Designing an antibody Fv against a Micromonospora anti-sigma factor

A surface of short strands and loops, rich in glycine, alanine, serine and proline, offers a binder few large side chains to grip. This site, on an anti-sigma factor from Micromonospora, mixed such residues with exposed hydrophobic groups and charges of both signs. The problem was to cover it closely without leaving polar groups buried and unpaired. All structures and binding outcomes described here came from computation, and none was measured.

Target sequence: MIGTAAVLRDGTPAEPTVLASAPLAAYGSTPPTARGDARVLGSGELHLHVTNLPAVPGYYEVWLINPQNMEMFSVGVLGDGSDVLLPLPPNVDLGQYSVVDVSAEEFDNNTAHSGDSLLRGSLTG

Starting Fv: VH: EVQLQQSGPELEKPGASVKISCMASGYDSANDEANWVKQSNGKSLEWIGNIDSLLGSARYNQKFKDKATLTVDKSSSTAYMQLKSLTSEDSAVYYCARMYVDPDTGTVYEYWGQGTSVTVSS VL: DIVMTQSPATLSVTPGDRVSLSCRASQSVDSQLHWYQQKSHESPRLLIKYASQSVIPSRFSGSGSGSDFTLSINSVEPEDVGVYYCQNIKSRPYTFGSGTKLEIK

In silico complex, binder last:
């Protein structure tokens, strides 16, 4: 096993590779100052940055949606911060699961998408 | 150009059903939301409900939840509203309005159809 | 439901007048309020989005936040005849006011 460290020029670490990205716009009647930016990283995470999300009584959930057949899965929840890294399942097809959606969800033990989208955008890469 | 074209006027008998269409053209509707509005006597505007054009998730004003059913056909970019068990109180002009926010600029767009007149004879 | 109360119900004006139309919400809608103009035999047209953002630069301006909102017309012209509506867009149902009819004396 070669233990040679990569030569670091100027001491700066390598930037993470961005495989796909999506600007996220306010959906429906969500205040238009609410915005987001999603990036799928080569490390296998979704980096989500959001600003000005309206307060909700429950929590925010992040989804990837296939717009052709409406299959979707939860990537995870967005906490109180404006930035989150969410691990993706291995081998997700970003050409098919190309819509990023952030929803308002209730604490009601129902794990299905509420239908109350706050932000949405399409990945391009 | 962006256009919303609604289906034509309806004349129906009490107890019948009618289905109104609202076809969008000139933009990608993946991020839009179709809203339906009733206007009675040329004055009163009432929000009926809306539907997510991608997910097909509908939300209703409680007043209309037993009257209206909202659906979408993504392949034709058409939203539908069905009104059932018609009475003379359902005689009105019905509008669709579709809106979306451009994710790159944050610009809010809202477009209205021309309206569909429904007349229920008594 | 959030009740939107508009006043006056009818406003008769002379061309060139500066006028203000009132819309009051029964609870705060923050800035989540739209203003529409509807001319005779036409669809409503969005004039002001989010309380104060003009759709087209014009003689129309909007102000207010929370529960008290105003649509102002700097100098009324004959083509401004119509009915003006406010709409709550903060929470469902997205209720409209009953409208203010603007007419020329």
């Amino acid at each position: 096993m070669i233990g040679t460290a990569a030569v670091l020029r100027d001491g700066t670490p390598a930037e993470p590779t961005v495989l796909a990205s999506a600007p996220l716009a306010a959906y429906g009647s969500t205040p238009p100052t609410a915005r987001g930016d999603a990036r799928v990283l080569g490390s296998g995470e979704l980096h989500l940055h959001v600003t000005n999300l309206p307060a909700v009584p429950g929590y925010y959930e992040v989804w990837l949606i296939n717009p052709q057949n409406m299959e979707m899965f939860s990537v995870g929840v967005l906490g109180d911060g404006s930035d989150v890294l969410l691990p993706l399942p291995p081998n997700v097809d970003l050409g098919q699961y190309s819509v990023v959606d952030v929803s308002a969800e209730e604490f009601d033990n129902n794990t299905a998408h509420s239908g109350d989208s706050l932000l949405r955008g399409s990945l391009t890469g | 150009e962006v256009q919303l074209q609604q289906s034509g006027p309806e004349l129906e008998k009490p107890g019948a059903s009618v289905k109104i269409s609202c076809m969008a053209s000139g933009y990608d509707s993946a991020n839009d939301e179709a809203n339906w509005v009733k206007q009675s006597n040329g004055k009163s505007l009432e929000w009926i409900g809306n539907i997510d054009s991608l997910l097909g998730s509908a939300r209703y004003n409680q007043k209309f939840k037993d009257k209206a059913t909202l659906t979408v056909d993504k392949s034709s970019s058409t939203a539908y509203m069905q009104l059932k068990s018609l009475t003379s109180e359902d005689s009105a002009v019905y509008y669709c309005a579709r809106m979306y926010v451009d994710p790159d600029t944050g610009t809010v767009y809202e477009y209205w159809g021309q309206g569909t007149s429904v007349t229920v004879s008594s | 439901d959030i009740v939107m109360t508009q006043s006056p119900a009818t406003l008769s004006v002379t061309p060139g007048d500066r006028v203000s139309l009132s819309c009051r919400a029964s609870q705060s809608v923050d800035s989540q309020l739209h203003w529409y103009q509807q001319k005779s035999h036409e669809s409503p047209r969005l004039l002001i989005k989010y309380a104060s953002q003009s759709v087209i630069p014009s003689r129309f301006s909007g102000s207010g936040s929370g529960s008290d909102f105003t649509l102002s017309i700097n100098s009324v012209e004959p083509e401004d005849v119509g009915v003006y509506y406010c709409q709550n867009i903060k929470s469902r149902p997205y209720t409209f006011g009953s409208g203010t009819k603007l007419e020329i004396k």

The prefixes H: and L: mark the binder's heavy and light chains, and unprefixed residues belong to the target. Numbering is sequential along each chain. Each trial was compared with the parent sequence, the best design up to that point.

Trial 1. After H:S57P/H:P103I, the binder was predicted to bind far more loosely. H:Ser57 in CDR-H2 had grazed Gly115, whereas proline made no stable contact. In CDR-H3, H:Ile103 kept the proline's packing against Pro23 and Ala25, reached Leu24 and formed a backbone hydrogen bond to Arg35, while L:Tyr94 lost Ser29. Adding or removing a proline changes a loop's allowed shapes, so either mutation could have been responsible.

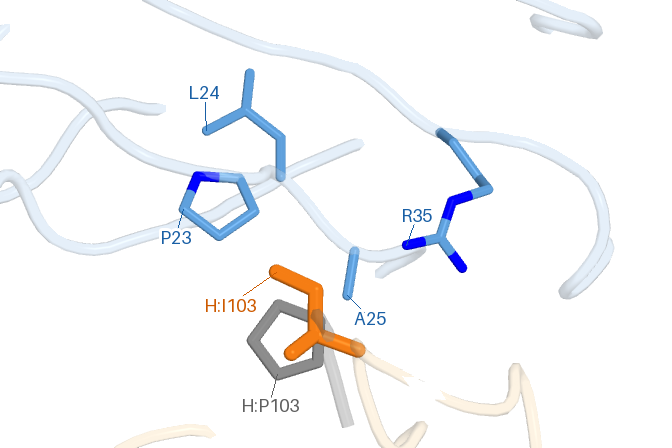
H:P103I beside Pro23, Leu24, Ala25 and Arg35, with the old side chain gray, the new one orange and target residues blue. Each close-up shows one of several predicted models, with close polar atoms joined by dashes; the discussion ignores those that don't recur across predictions.

Trial 2. The H:N31F variant was expected to bind more strongly than the parent sequence. H:Asn31 in CDR-H1 had only brushed Tyr27 and Arg120, but phenylalanine packed against Arg120, Gly121 and Ser122. H:Ala30 gained a backbone hydrogen bond to Arg120, although H:Val101 lost Ala25. Glycine leaves a strand's backbone exposed, which probably gave the flat ring a surface to lie on. This variant became the parent sequence.

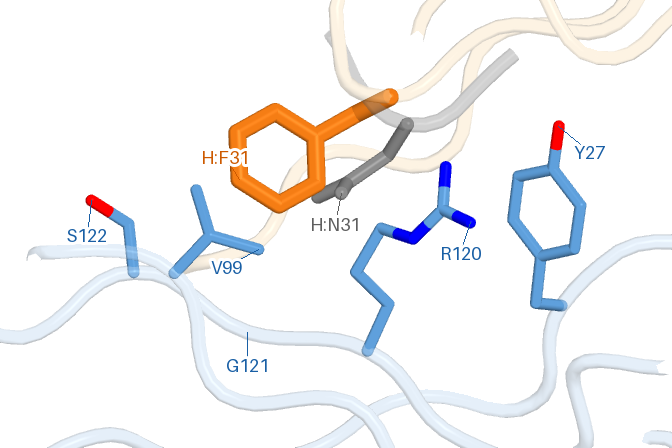
H:N31F with Tyr27, Val99, Arg120, Gly121 and Ser122.

Trial 3. Relative to the parent sequence, H:D52L/L:I89L greatly weakened the modelled association. H:Asp52 in CDR-H2 had packed against Tyr27, hydrogen-bonded to it and formed a salt bridge with Arg120, while L:Ile89 in CDR-L3 had scarcely reached Ser29. The variant could not be placed reliably on the target. Loss of the carboxylate was a plausible cause, but the mutations were not tested separately.

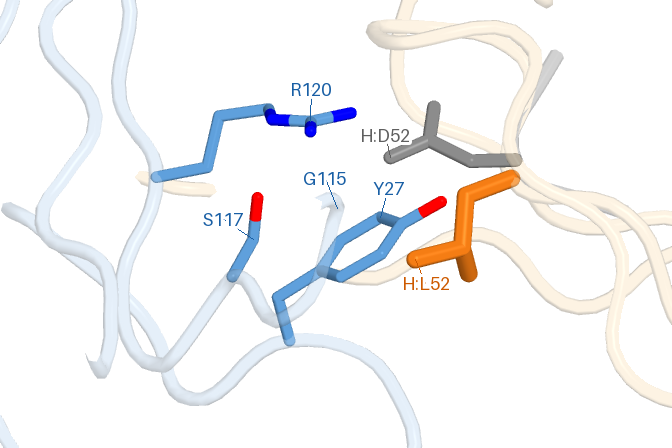
H:D52L, overlaid on the parent's pose, with Tyr27, Gly115, Ser117 and Arg120.

Trial 4. Variant H:D32E was predicted to be affinity-lowering. This CDR-H1 position kept its backbone hydrogen bond to Tyr27, and H:Val101 gained Ala26, but H:Phe31 lost Ser122 and H:Leu54 lost Ile65. The charge was unchanged, so the extra methylene may have disturbed the surrounding loops.

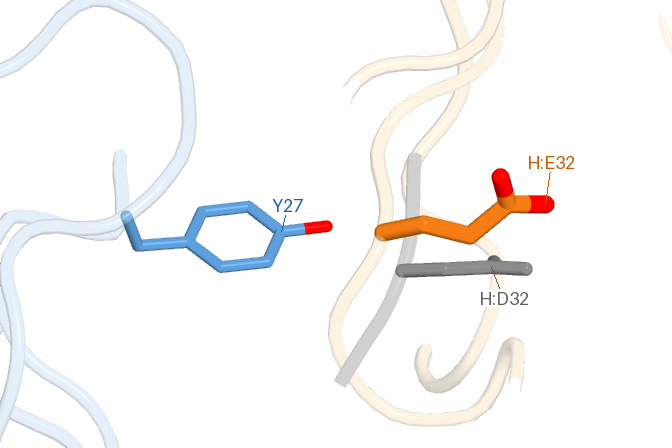
H:D32E beside Tyr27.

Trial 5. When introduced into the binder, L:R92Y improved predicted binding. L:Arg92 in CDR-L3 had formed a salt bridge with Asp116 in the starting design, but had no lasting target contact in the parent sequence. Tyrosine merely grazed Ser29. Elsewhere, H:Glu33 began to pack against Tyr27, while H:Asp52 lost its packing and hydrogen bond there. Removing a flexible, unpaired charge may have helped, though the contacts offered no clear explanation. The mutation was carried forward.

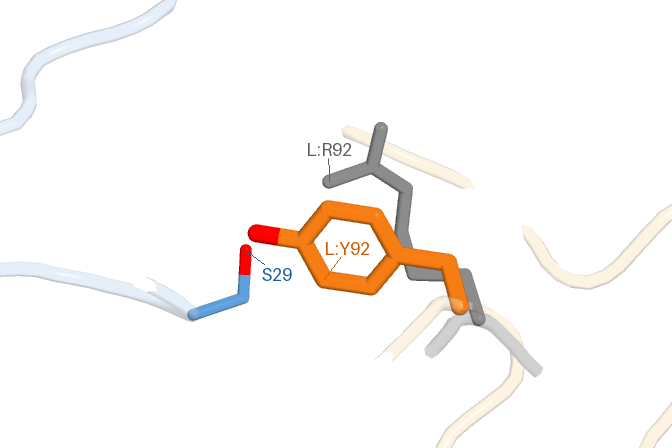
L:R92Y beside Ser29.

Trial 6. After H:G106K, the modelled binding was much looser. H:Gly106 in CDR-H3 had lain lightly against Ala25. Lysine packed against Ala25 and Arg35, bringing two positive charges close together. H:Asp52 recovered its contacts with Tyr27, but H:Phe31 lost Ser122. Repulsion probably contributed, as might the loss of glycine's backbone freedom.

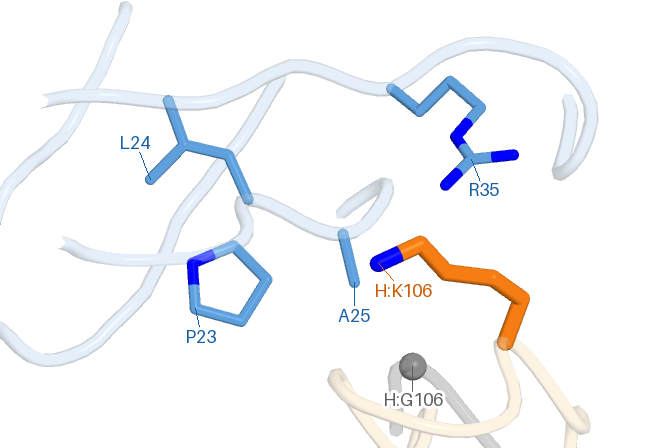
H:G106K with Pro23, Leu24, Ala25 and Arg35.

Trial 7. The H:L55M/H:P103F variant was expected to bind far more weakly than the parent sequence. In CDR-H2, H:Met55 kept the leucine's contact with His113 and added Met72. H:Pro103 had by then only skimmed Pro23 and Ser122, whereas phenylalanine packed against Ala25, Arg120 and Gly121 and made a backbone hydrogen bond to Arg35. H:Asp52 regained Tyr27, and H:Leu54 lost Ile65. As in trial 1, the proline may have been needed to shape CDR-H3, but neither trial isolated it.

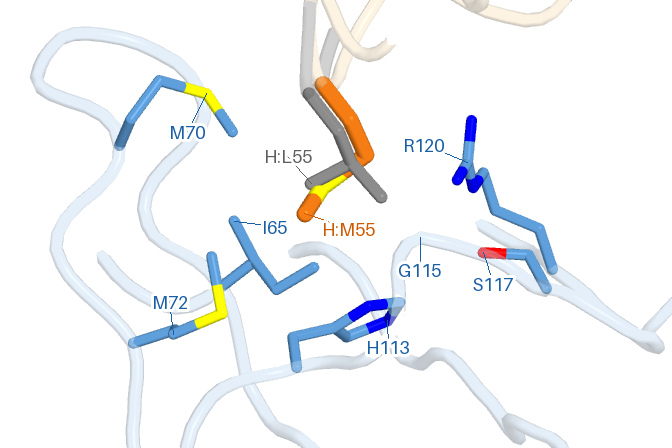
H:L55M with Ile65, Met70, Met72, His113 and Arg120.

Trial 8. Relative to the parent sequence, L:Q32I weakened the predicted association. L:Gln32 in CDR-L1 had packed against Pro32 and hydrogen-bonded to the backbone of Ser29. Isoleucine packed against Pro31 and Pro32 but could not make that bond. The added hydrophobic contact apparently did not repay the loss of a partner for the exposed backbone.

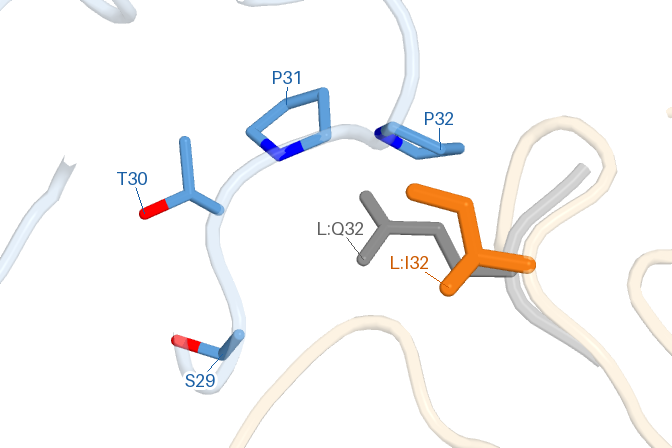
L:Q32I with Ser29, Thr30, Pro31 and Pro32.

Trial 9. Variant H:L55S/L:I89H was computed to be strongly affinity-lowering. H:Leu55 had packed against His113 and L:Ile89 had grazed Ser29, but the variant yielded no dependable model of the complex. Serine offers little packing surface, and histidine could have disturbed the base of CDR-L3, near where the two chains meet. Either might explain the result.

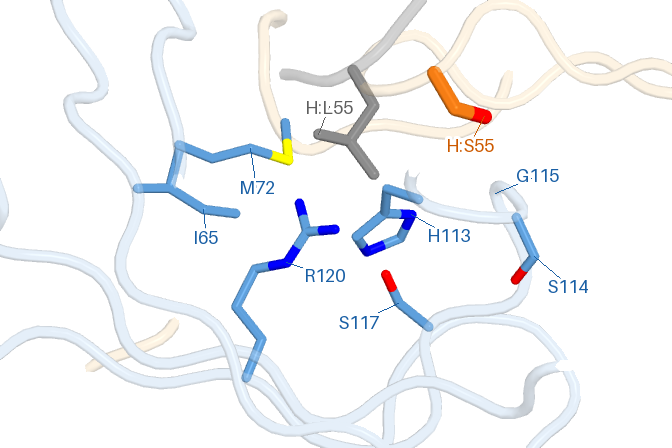
H:L55S with Ile65, Met72, His113, Gly115 and Arg120.

Trial 10. When introduced again, now alongside L:Tyr92, H:D32E severely impaired predicted binding. The backbone hydrogen bond to Tyr27 again survived, and H:Asp52 regained its contacts with that residue. These contacts did not account for the penalty, but both backgrounds favored the shorter aspartate.

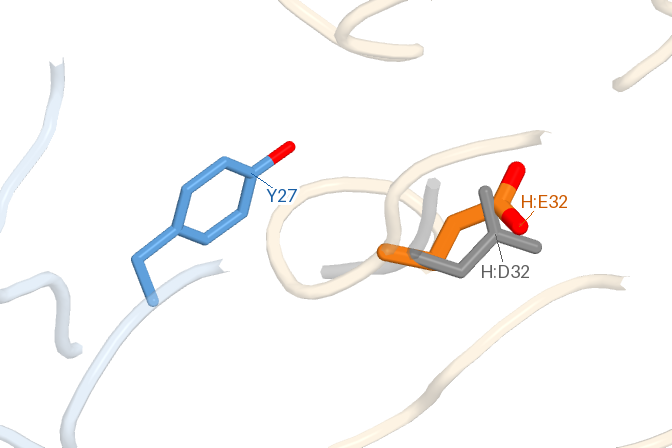
H:D32E and the target's Tyr27.

Trial 11. After the reversion H:F31N, the binder was expected to bind more loosely. Asparagine still packed against Arg120 but gave up Gly121 and Ser122. H:Ala30 lost its hydrogen bond to Arg120 and H:Glu33 lost Tyr27, while H:Asp52 regained Tyr27 and H:Val101 regained Ala25. This largely mirrored trial 2, supporting the inference that the ring's coverage of the strand was useful.

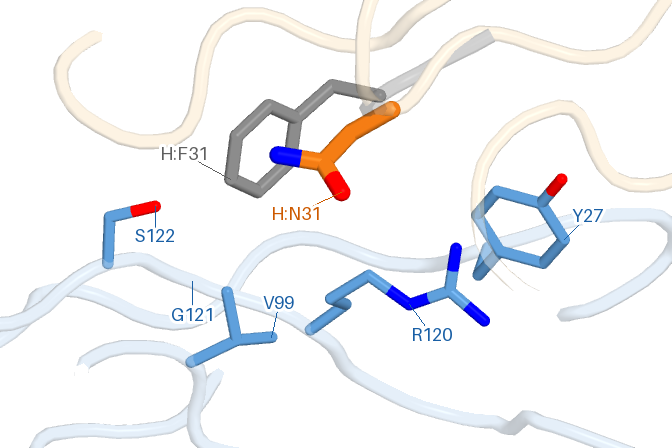
H:F31N with Tyr27, Val99, Arg120, Gly121 and Ser122.

Trial 12. The H:A30V variant was predicted to bind about as well as the parent sequence, which was retained. In CDR-H1, the alanine's backbone hydrogen bond to Arg120 gave way to glancing contacts between valine and Tyr27, Pro67 and Arg120. That bond therefore seemed dispensable, or the new contacts offset its loss.

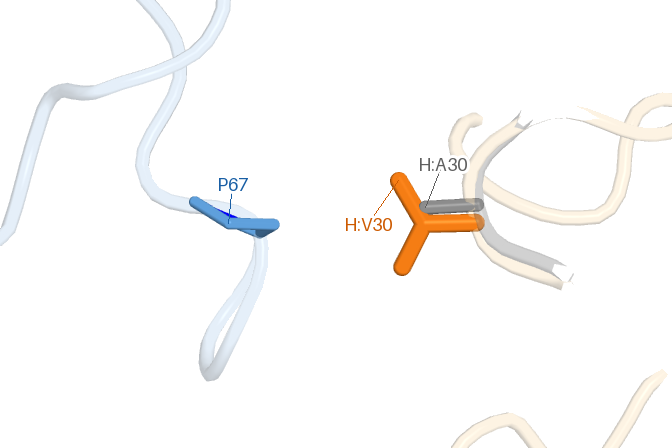
H:A30V beside Pro67.

Trial 13. Relative to the parent sequence, H:L54M weakened the computed association. H:Leu54 in CDR-H2 had packed against Ile65, Pro67, Met70 and Arg120, and methionine exchanged Pro67 for Val99. H:Asp52 regained Tyr27, but H:Glu33 lost it and H:Leu55 lost His113. The longer, more flexible side chain probably fitted this hydrophobic patch less well.

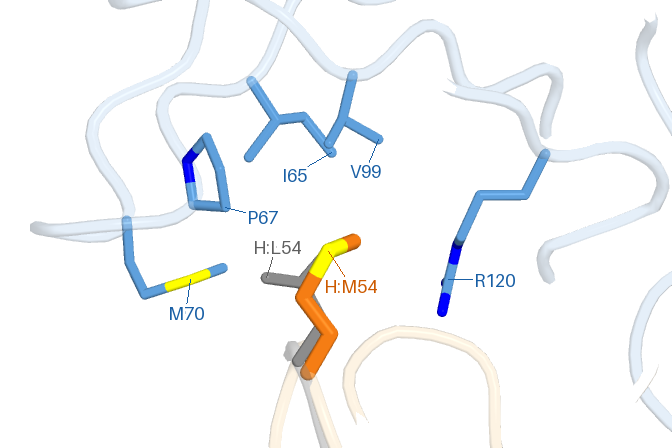
H:L54M with Ile65, Pro67, Met70, Val99 and Arg120.

Trial 14. Variant H:L54I was predicted to be markedly affinity-lowering. Isoleucine packed against Val99 and Arg120 but abandoned Ile65, Pro67 and Met70, and H:Ala30 lost its hydrogen bond. H:Asp52 regained Tyr27 and H:Val101 regained Ala25. Leucine and isoleucine are isomers, so this result, with trial 13, suggested that the patch selected for shape as well as hydrophobicity.

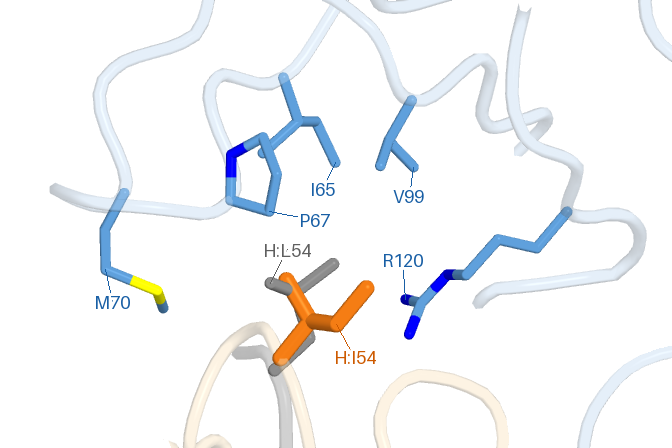
H:L54I with Ile65, Pro67, Met70, Val99 and Arg120.

Trial 15. When introduced into CDR-H3, H:V101I impaired modelled binding. Valine and isoleucine both packed against Tyr27, so the added methyl group found no new partner. The contacts left the decline unexplained.

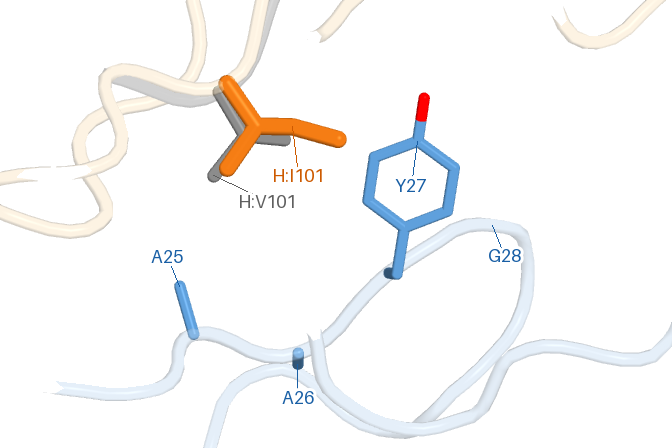
H:V101I with Ala25, Ala26, Tyr27 and Gly28.

Trial 16. After H:S53M/H:V101Y, the binder was predicted to bind more tightly. H:Ser53 in CDR-H2 had made no persistent target contact, and methionine just reached Tyr27. H:Tyr101 kept the valine's packing against Tyr27 and extended it to Gly28. H:Pro103 packed against Gly121, and H:Asp52 regained Tyr27, although that recovery had also accompanied several unfavorable variants. A flat ring may have covered this loop better than valine or isoleucine, but its contribution could not be separated from the methionine's. Both mutations entered the parent sequence.

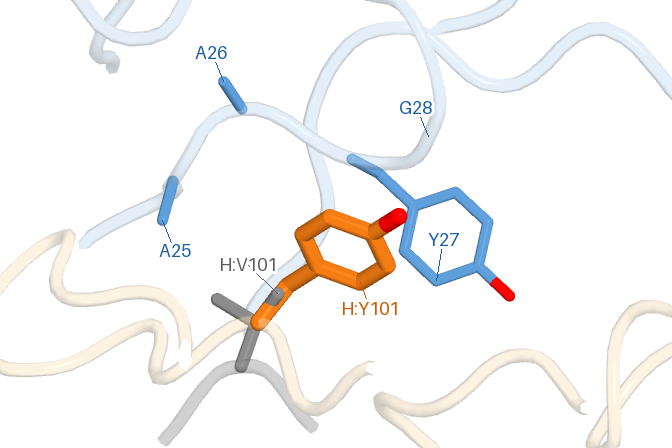
H:V101Y with Ala25, Ala26, Tyr27 and Gly28.

Trial 17. The H:D52F/L:Q32T variant was expected to bind far more weakly than the parent sequence. The mutations removed the carboxylate that engaged Tyr27 and Arg120 and the amide that bonded to the Ser29 backbone, and no credible bound arrangement emerged. Trials 3 and 8 made both losses plausible causes.

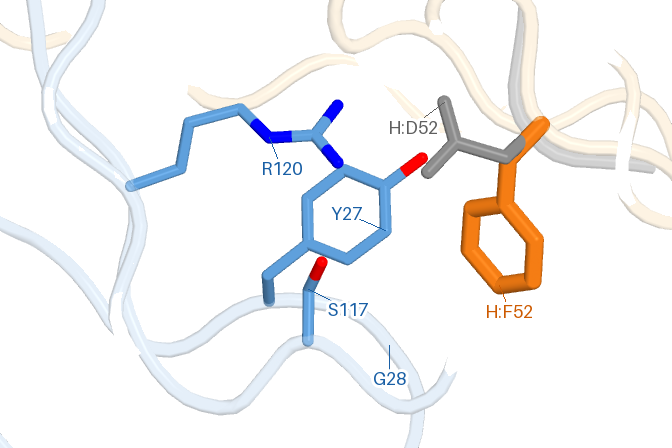
H:D52F, overlaid on the parent's pose, with Tyr27, Gly28, Ser117 and Arg120.

The best design was the variant from trial 16, carrying H:N31F/H:S53M/H:V101Y/L:R92Y. It was predicted to bind far better than the starting Fv, and its interface was modelled with confidence.

Final Fv: VH: EVQLQQSGPELEKPGASVKISCMASGYDSAFDEANWVKQSNGKSLEWIGNIDMLLGSARYNQKFKDKATLTVDKSSSTAYMQLKSLTSEDSAVYYCARMYYDPDTGTVYEYWGQGTSVTVSS VL: DIVMTQSPATLSVTPGDRVSLSCRASQSVDSQLHWYQQKSHESPRLLIKYASQSVIPSRFSGSGSGSDFTLSINSVEPEDVGVYYCQNIKSYPYTFGSGTKLEIK

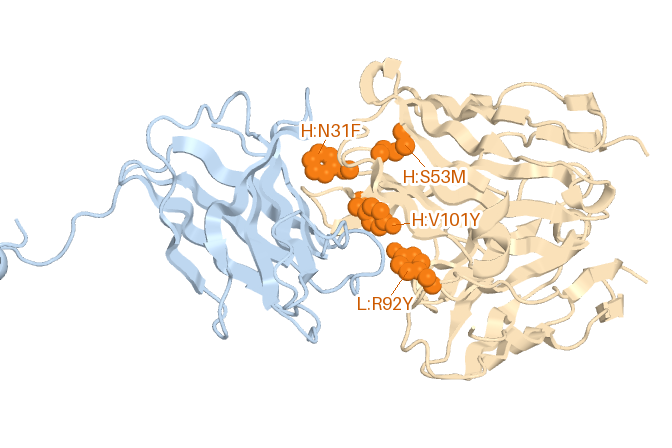
The final complex, with the target pale blue, the binder pale orange and side chains that differ from the start as orange spheres.

The predictions favored a binder built around the target's Tyr27 and Arg120, with the carboxylate of H:Asp52 engaging both. Aromatic rings suited the glycine-containing stretches nearby: H:Phe31 over Arg120 to Ser122 and, with H:Met53 also present, H:Tyr101 over Tyr27 and Gly28. The patch around Ile65 and Pro67 favored leucine at H:54. Aspartate was preferred at H:32, hydrogen-bonding glutamine at L:32 and tyrosine at L:92. H:Leu55 on His113, H:Arg59 paired with Asp116, L:Tyr50 on Pro32 and L:Tyr94 on Ser29 also supported the modelled interface, though none was varied alone.

The predictions disfavored a positive charge beside Arg35, hydrophobic replacement of the amide facing Ser29, and seemingly conservative substitutions at H:32, H:54 and H:101. Less certainly, since they were only changed in pairs, H:Asp52 and H:Pro103 appeared best left in place.